# Designing a nanobody against a Streptomyces ASCH domain protein

The target is an ASCH domain-containing protein from an unclassified Streptomyces. Its site is a patch of strands and adjoining loops, with small hydrophobic side chains beside two arginines.

Target sequence: MNSQSLYFHPDYLDAVRAGRKTTTVRFRDPVEAGPVSLVFELDEEVVLPGVVTQVTEKTVARLSDVDARADGFRDLAELHDRLRYHYPDIGPADTITVVHFRPVR

Starting nanobody: QVKLQESGGGLVQPGGSLRLSCASSVPISNLDIMGWYRQAPGKQRELVAGITDDGVPFYADSVKGRFTISRDDAKNTVFLQMNSLTTEDTAVYYCNALLYLEYETLEYWGQGTQVTVSS

Co-folded model of the target and the binder:
Amino acid sequence: MNSQSLYFHPDYLDAVRAGRKTTTVRFRDPVEAGPVSLVFELDEEVVLPGVVTQVTEKTVARLSDVDARADGFRDLAELHDRLRYHYPDIGPADTITVVHFRPVR
Amino acid sequence: QVKLQESGGGLVQPGGSLRLSCASSVPISNLDIMGWYRQAPGKQRELVAGITDDGVPFYADSVKGRFTISRDDAKNTVFLQMNSLTTEDTAVYYCNALLYLEYETLEYWGQGTQVTVSS
Repeated sequence: MNSQSLYFHPDYLDAVRAGRKTTTVRFRDPVEAGPVSLVFELDEEVVLPGVVTQVTEKTVARLSDVDARADGFRDLAELHDRLRYHYPDIGPADTITVVHFRPVR
Repeated sequence: QVKLQESGGGLVQPGGSLRLSCASSVPISNLDIMGWYRQAPGKQRELVAGITDDGVPFYADSVKGRFTISRDDAKNTVFLQMNSLTTEDTAVYYCNALLYLEYETLEYWGQGTQVTVSS
């Protein structure tokens, strides 16, 4: 049994299942490679088995449209808006973690 | 019912190499994730490397670039090639397999093989 969980807003369930969302950007949230539970907090909690395949770091200033699309957004502006919503004091010099993951078939 | 048997551990000098093998009593294509964990004295067991049933590897940061996991489905075996070993790699190495069922996750462990890197 793995002990690591990644929690997602329920709206991302379809994108994760379809392979359109293959990363999640985290701030001040340590994540390690390996087996994880992908948890979607619907009325009935949905848990998919998954794996974190890679964890990389960059600053907010280094995020790109490619990063945003892997995270399930149309463009960088949407990703920035989501980060600012969750982390109001986040700035360009802050280090974030790009967590690469996928469901296990 | 699934049995995992490790081999290939031993004593090696720093900078040396070892190759661990983990043989499975069932086809490894039937298992969702296989991998290696290690435990040094006084430390918690930690992930070293794993590989999915479709061949996607993943590694702990401490071993990236030095260790390579691979699988041979015809031999029902997963391998861990360990290069550039240091004394910090000294541990018991355990083979692990996960099988995801609808209502539970089954987890299988080998008995472990000692790797000692001594200067």

The structures and binding effects described here are computed, and none has been measured. Numbering is sequential along each chain and follows no antibody scheme.

Initially, the binder's CDR1 residues Asp32 and Ile33 rest against target Val104. In CDR2, Asp54 forms a salt bridge with target Arg102, while Val56 and Phe58 lie on the strands. In CDR3, Leu98 meets target Pro35, and Tyr100 meets target Pro49 and Val104. Below, residues belong to the binder unless assigned to the target.

## 1. F58L

Would you expect F58L to help this binder engage the target?

Result: No, it should hinder engagement greatly. Phe58 covers target Gly34, Pro35, Val51 and Thr53, whereas the leucine variant has no reliable bound structure. This patch probably needs the broad, flat ring.

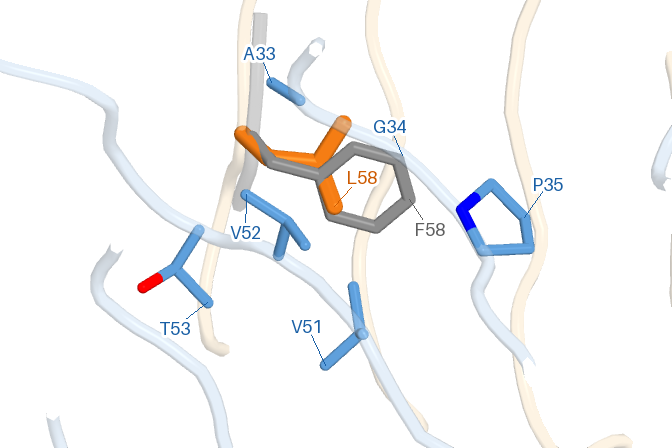
F58L beside target Gly34, Pro35, Val51 and Thr53, with the old side chain gray, the new one orange and target residues blue. Only one of the repeated predictions is pictured each time, with dashes for its possible hydrogen bonds; the text goes by what most predictions agree on, which may be fewer bonds.

## 2. I33P, F58R, Y100F

Does the I33P, F58R, Y100F variant bind worse than the starting design?

Result: Yes, it is predicted to be far worse. It cannot be placed confidently on the target. Losing the Phe58 ring may be enough, though proline could also disturb the contacts Ile33 makes with target Pro35 and Val104.

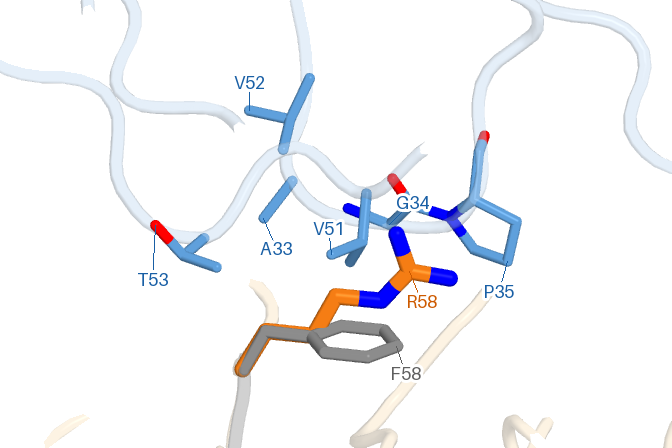
F58R, overlaid on the earlier design's pose, near target Pro35, Val51 and Thr53.

## 3. I33M, T52E, E107I

What do I33M, T52E and E107I do to affinity?

Result: They sharply reduce predicted affinity. Beforehand, Ile33 sits against target Pro35 and Val104, Thr52 grazes target Val51 and Arg102, and Glu107 just reaches target Met1. The variant yields no trustworthy complex, so contacts cannot identify the cause.

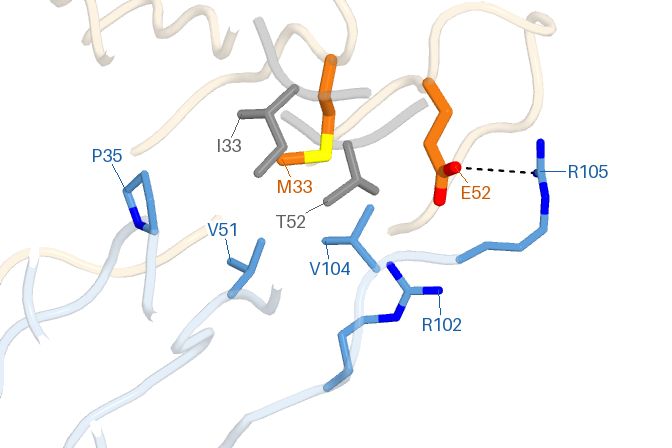
I33M and T52E near target Pro35, Val51, Arg102 and Val104.

## 4. T52Q, D54E, Y100F

Should T52Q, D54E and Y100F help engagement?

Result: No, they are expected to hinder it. Gln52 settles against target Val51 and Phe100 keeps the tyrosine's contacts, but Glu54 loses the salt bridge to target Arg102. That loss is a plausible cause, since the same charge on a longer side chain may be misplaced.

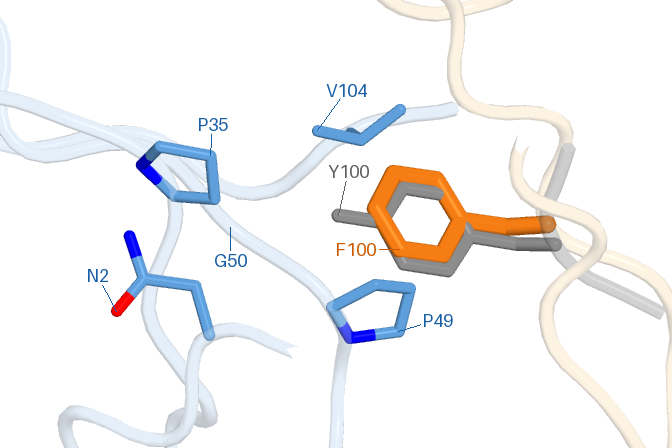
Y100F beside target Pro49 and Val104.

## 5. F58T, L98Y, E107Q

Is the F58T, L98Y, E107Q variant a poorer binder than the starting design?

Result: Yes, modelled binding is far poorer. No dependable pose emerges. Phe58 and Leu98 both contact target Pro35, so shrinking one and enlarging the other may spoil that fit, although no change is isolated.

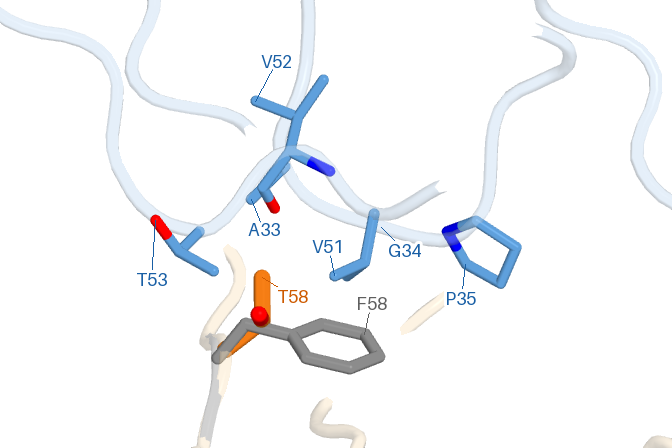
F58T, overlaid on the earlier design's pose, near target Gly34, Pro35 and Val51.

## 6. Y59H

What does Y59H do to affinity for the target?

Result: It leaves predicted affinity about the same. Either ring only brushes target Ala33, suggesting a peripheral position. The starting design remains the best design so far.

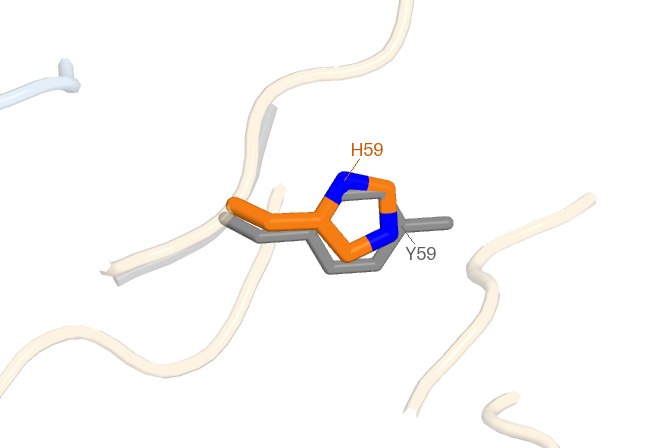
Y59H, with no target residue close enough to be drawn.

## 7. D53F

Would you expect D53F to aid engagement?

Result: Yes, it should help. Asp53 has no lasting contact, whereas Phe53 lies against target Val104 and Arg105. The ring probably buries the valine and the arginine's hydrocarbon stem. D53F is carried forward.

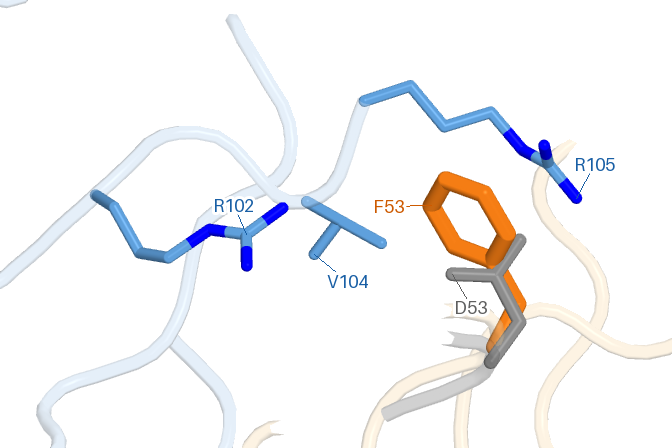
D53F beside target Arg102, Val104 and Arg105.

## 8. V56E, T105E

Is the V56E, T105E variant worse at binding than the best design so far?

Result: No, it is predicted to be better. Val56 only skims target Thr53 and Arg102, while Glu56 rests on the first and forms a salt bridge with the second. Position 105, previously without steady contact, now meets target Met1. Thr52 also gains a hydrogen bond to target Arg102, though Tyr100 leaves target Val104. Fuller pairing of the arginine may explain the gain, but neither change is tested alone. Both are kept.

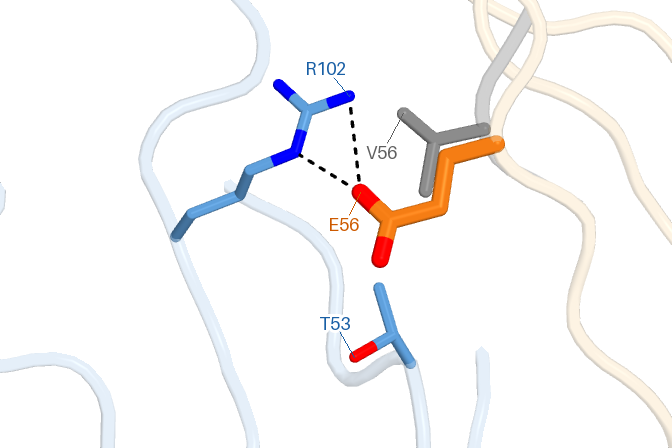
V56E beside target Thr53 and Arg102.

## 9. Y100W, E105Q

How do Y100W and E105Q affect affinity?

Result: They reduce computed affinity. Trp100 contacts target Pro49 as tyrosine does, while Gln105 trades packing against target Met1 for glancing contact with that residue and target Asn2. Ile33 gains target Val51, but the looser contact at 105 or the bulk at 100 may outweigh this.

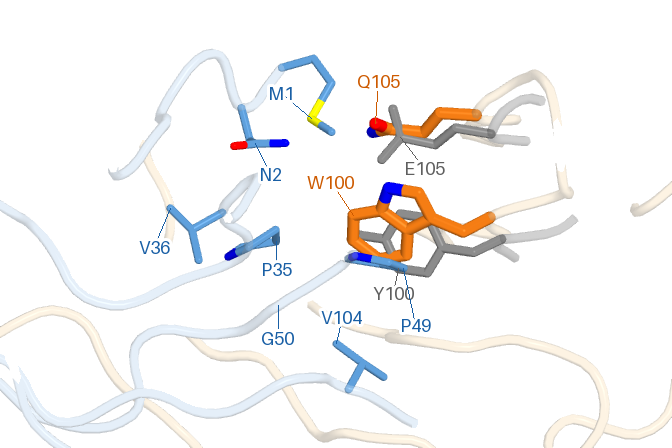
Y100W and E105Q near target Met1, Asn2 and Pro49.

## 10. N30D, Y100F

Would N30D and Y100F help the binder engage?

Result: No, predicted engagement is about the same. Asp30 loses the asparagine's faint contact with target Arg105, and Phe58 loses contact with target Ala33. Phe100 stays on target Pro49, suggesting that the tyrosine hydroxyl is dispensable. This variant is not adopted.

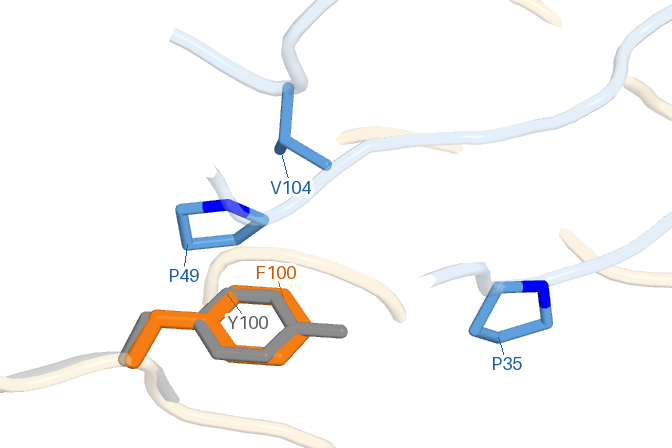
Y100F near target Pro35, Pro49 and Val104.

## 11. T52I, D54S, Y100L

Does the T52I, D54S, Y100L variant bind worse than the best design so far?

Result: Yes, it is expected to be far worse. Its bound position is uncertain. Isoleucine cannot reproduce the hydrogen bond from Thr52 to target Arg102, nor can serine supply the Asp54 salt bridge. Removing both may be the cause, though leucine also replaces the ring on target Pro49.

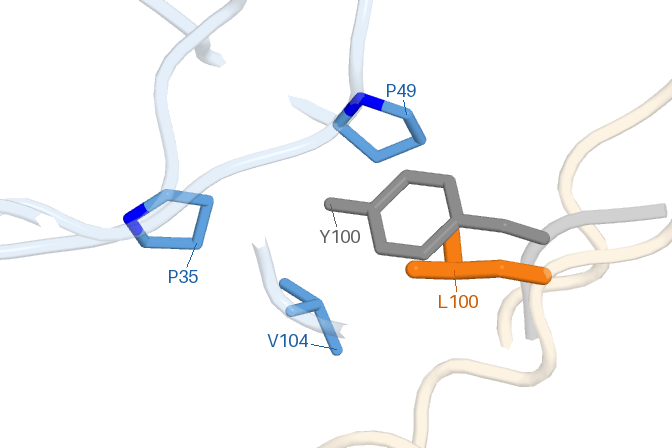
Y100L near target Pro35, Pro49 and Val104.

## 12. N30D, Y100F, E107W

What happens to affinity with N30D, Y100F and E107W?

Result: Predicted affinity rises. Glu107 packs only against target Met1, whereas Trp107 spans target Met1, Ser3 and Pro35 and hydrogen-bonds to the methionine's backbone. Glu105 gains hydrogen bonds to target Ser3, and Ile33 reaches target Val51. Asp30 stays marginal and Phe100 stays on target Pro49. Since N30D and Y100F together are neutral in variant 10, the gain points to E107W. All three are carried forward.

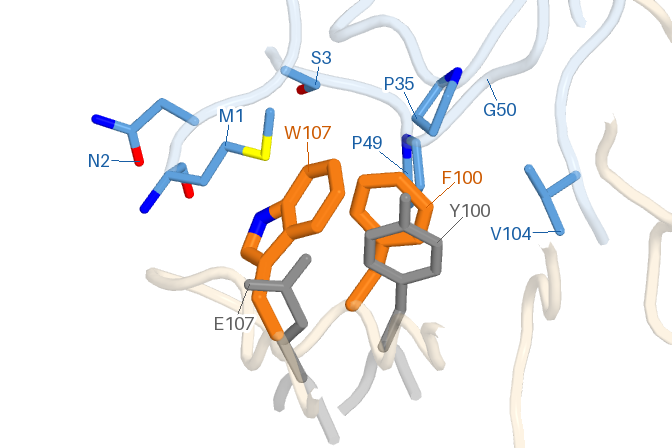
Y100F and E107W near target Met1, Ser3, Pro35 and Pro49.

## 13. T52D, D54E

Would you expect T52D and D54E to improve engagement?

Result: No, they should hinder it. Asp52 turns the hydrogen bond with target Arg102 into a salt bridge, but Glu54 loses steady contact. Glu56 gives up its own bridge and its contact with target Thr53, instead meeting the arginine through packing and a backbone hydrogen bond. One bridge replaces two, suggesting that placement matters more than added charge.

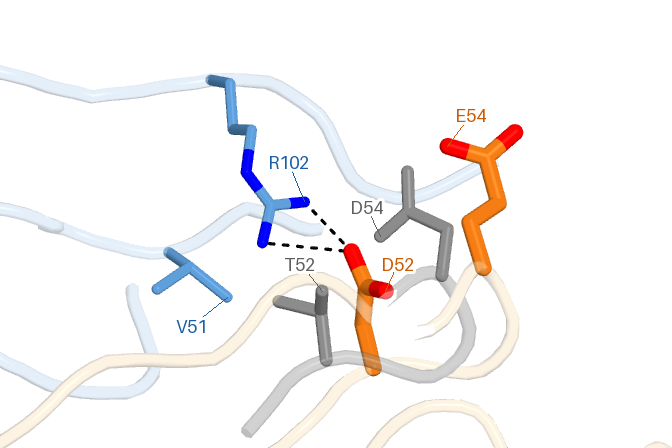
T52D and D54E beside target Val51 and Arg102.

## 14. W107M

Is the W107M variant worse at binding than the best design so far?

Result: Yes, modelled binding is worse. Met107 still touches target Met1 but loses the hydrogen bond and the contacts with target Ser3 and Pro35. Leu47 also leaves target Ala33, and Trp109 leaves target Met1. A flexible hydrophobic chain apparently cannot replace the indole's breadth and NH donor.

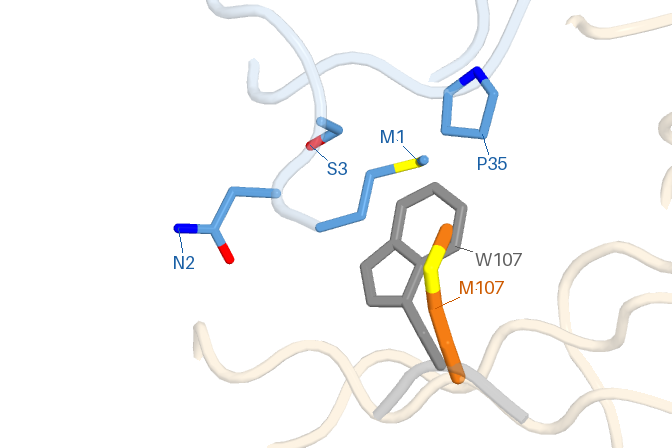
W107M beside target Met1, Ser3 and Pro35.

## 15. L31I, D32Y

What do L31I and D32Y do to affinity?

Result: They lower predicted affinity. Ile31 loses the leucine's slight contact with target Arg105. Tyr32 remains against target Val104 but lacks the aspartate's salt bridge to target Arg105, probably the costlier loss.

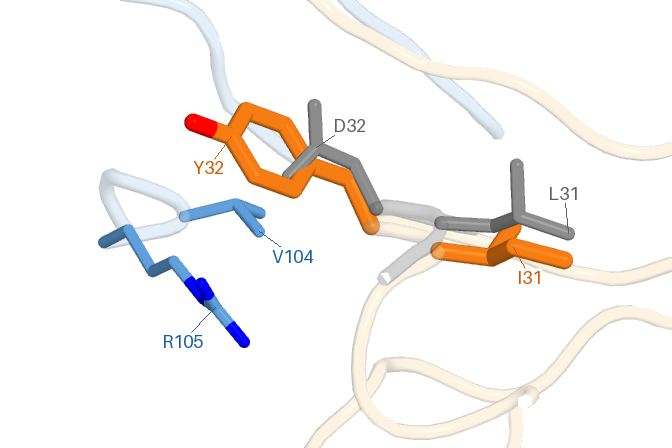
D32Y and L31I beside target Val104 and Arg105.

## 16. T52P, Y59F, W107F

Should T52P, Y59F and W107F help the binder engage?

Result: No, they are expected to hinder it severely. Pro52 loses the hydrogen bond to target Arg102. Phe107 meets target Met1 and Asn2 but lacks the tryptophan's hydrogen bond and its reach to target Ser3 and Pro35. Ile33 slips from target Val51 and Glu56 from target Thr53, while Phe59 still only brushes target Ala33. The changes at 52 and 107 are the likelier causes.

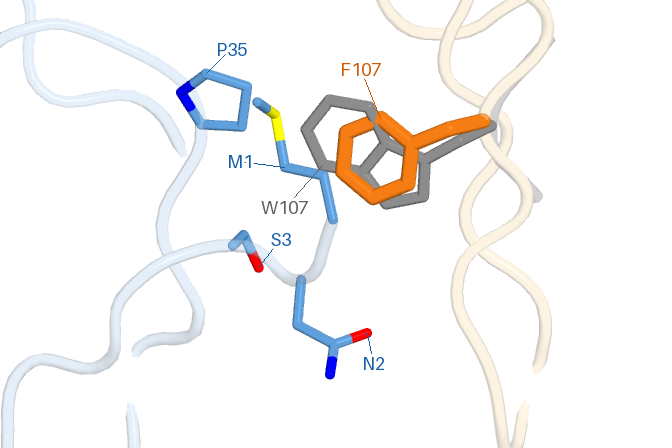
W107F beside target Met1, Asn2, Ser3 and Pro35.

## What this target wants from a binder

The overall best is variant 12, which carries N30D, D53F, V56E, Y100F, T105E and E107W. It is predicted to bind far better than the starting design, with a confidently modelled interface.

Final sequence: QVKLQESGGGLVQPGGSLRLSCASSVPISDLDIMGWYRQAPGKQRELVAGITFDGEPFYADSVKGRFTISRDDAKNTVFLQMNSLTTEDTAVYYCNALLFLEYEELWYWGQGTQVTVSS

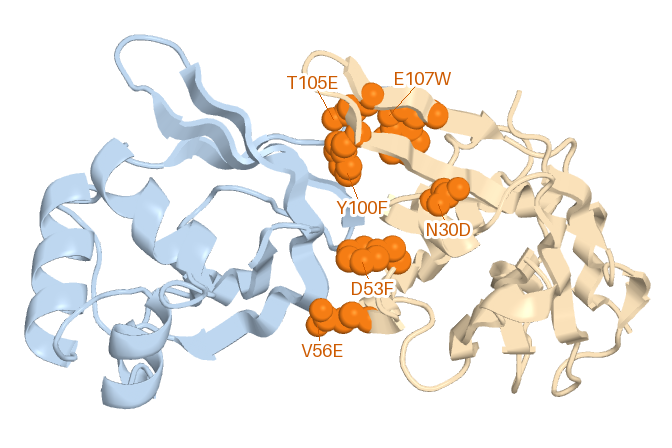
The final complex, with the target pale blue, the binder pale orange and side chains that differ from the start as orange spheres.

The predictions favor aromatic rings on the target's nonpolar surfaces: Phe58 across target Gly34, Pro35, Val51 and Thr53, Phe53 on target Val104 and Arg105, and Trp107 at the target's N-terminus, where it also donates a hydrogen bond. Ile33 and Leu98 add aliphatic packing around target Pro35. Position 100 accepts tyrosine or phenylalanine, and positions 30 and 59 appear peripheral.

They also favor precisely placed polar partners: Thr52, Asp54 and Glu56 around target Arg102, Asp32 opposite target Arg105, and Glu105 hydrogen-bonded to target Ser3 and Ser37.

The predictions argue most directly against replacing Phe58 or Trp107. They also discourage disturbing Asp32, Ile33, Thr52 or Asp54, even by swapping Asp54 for glutamate, although that evidence comes only from combined changes.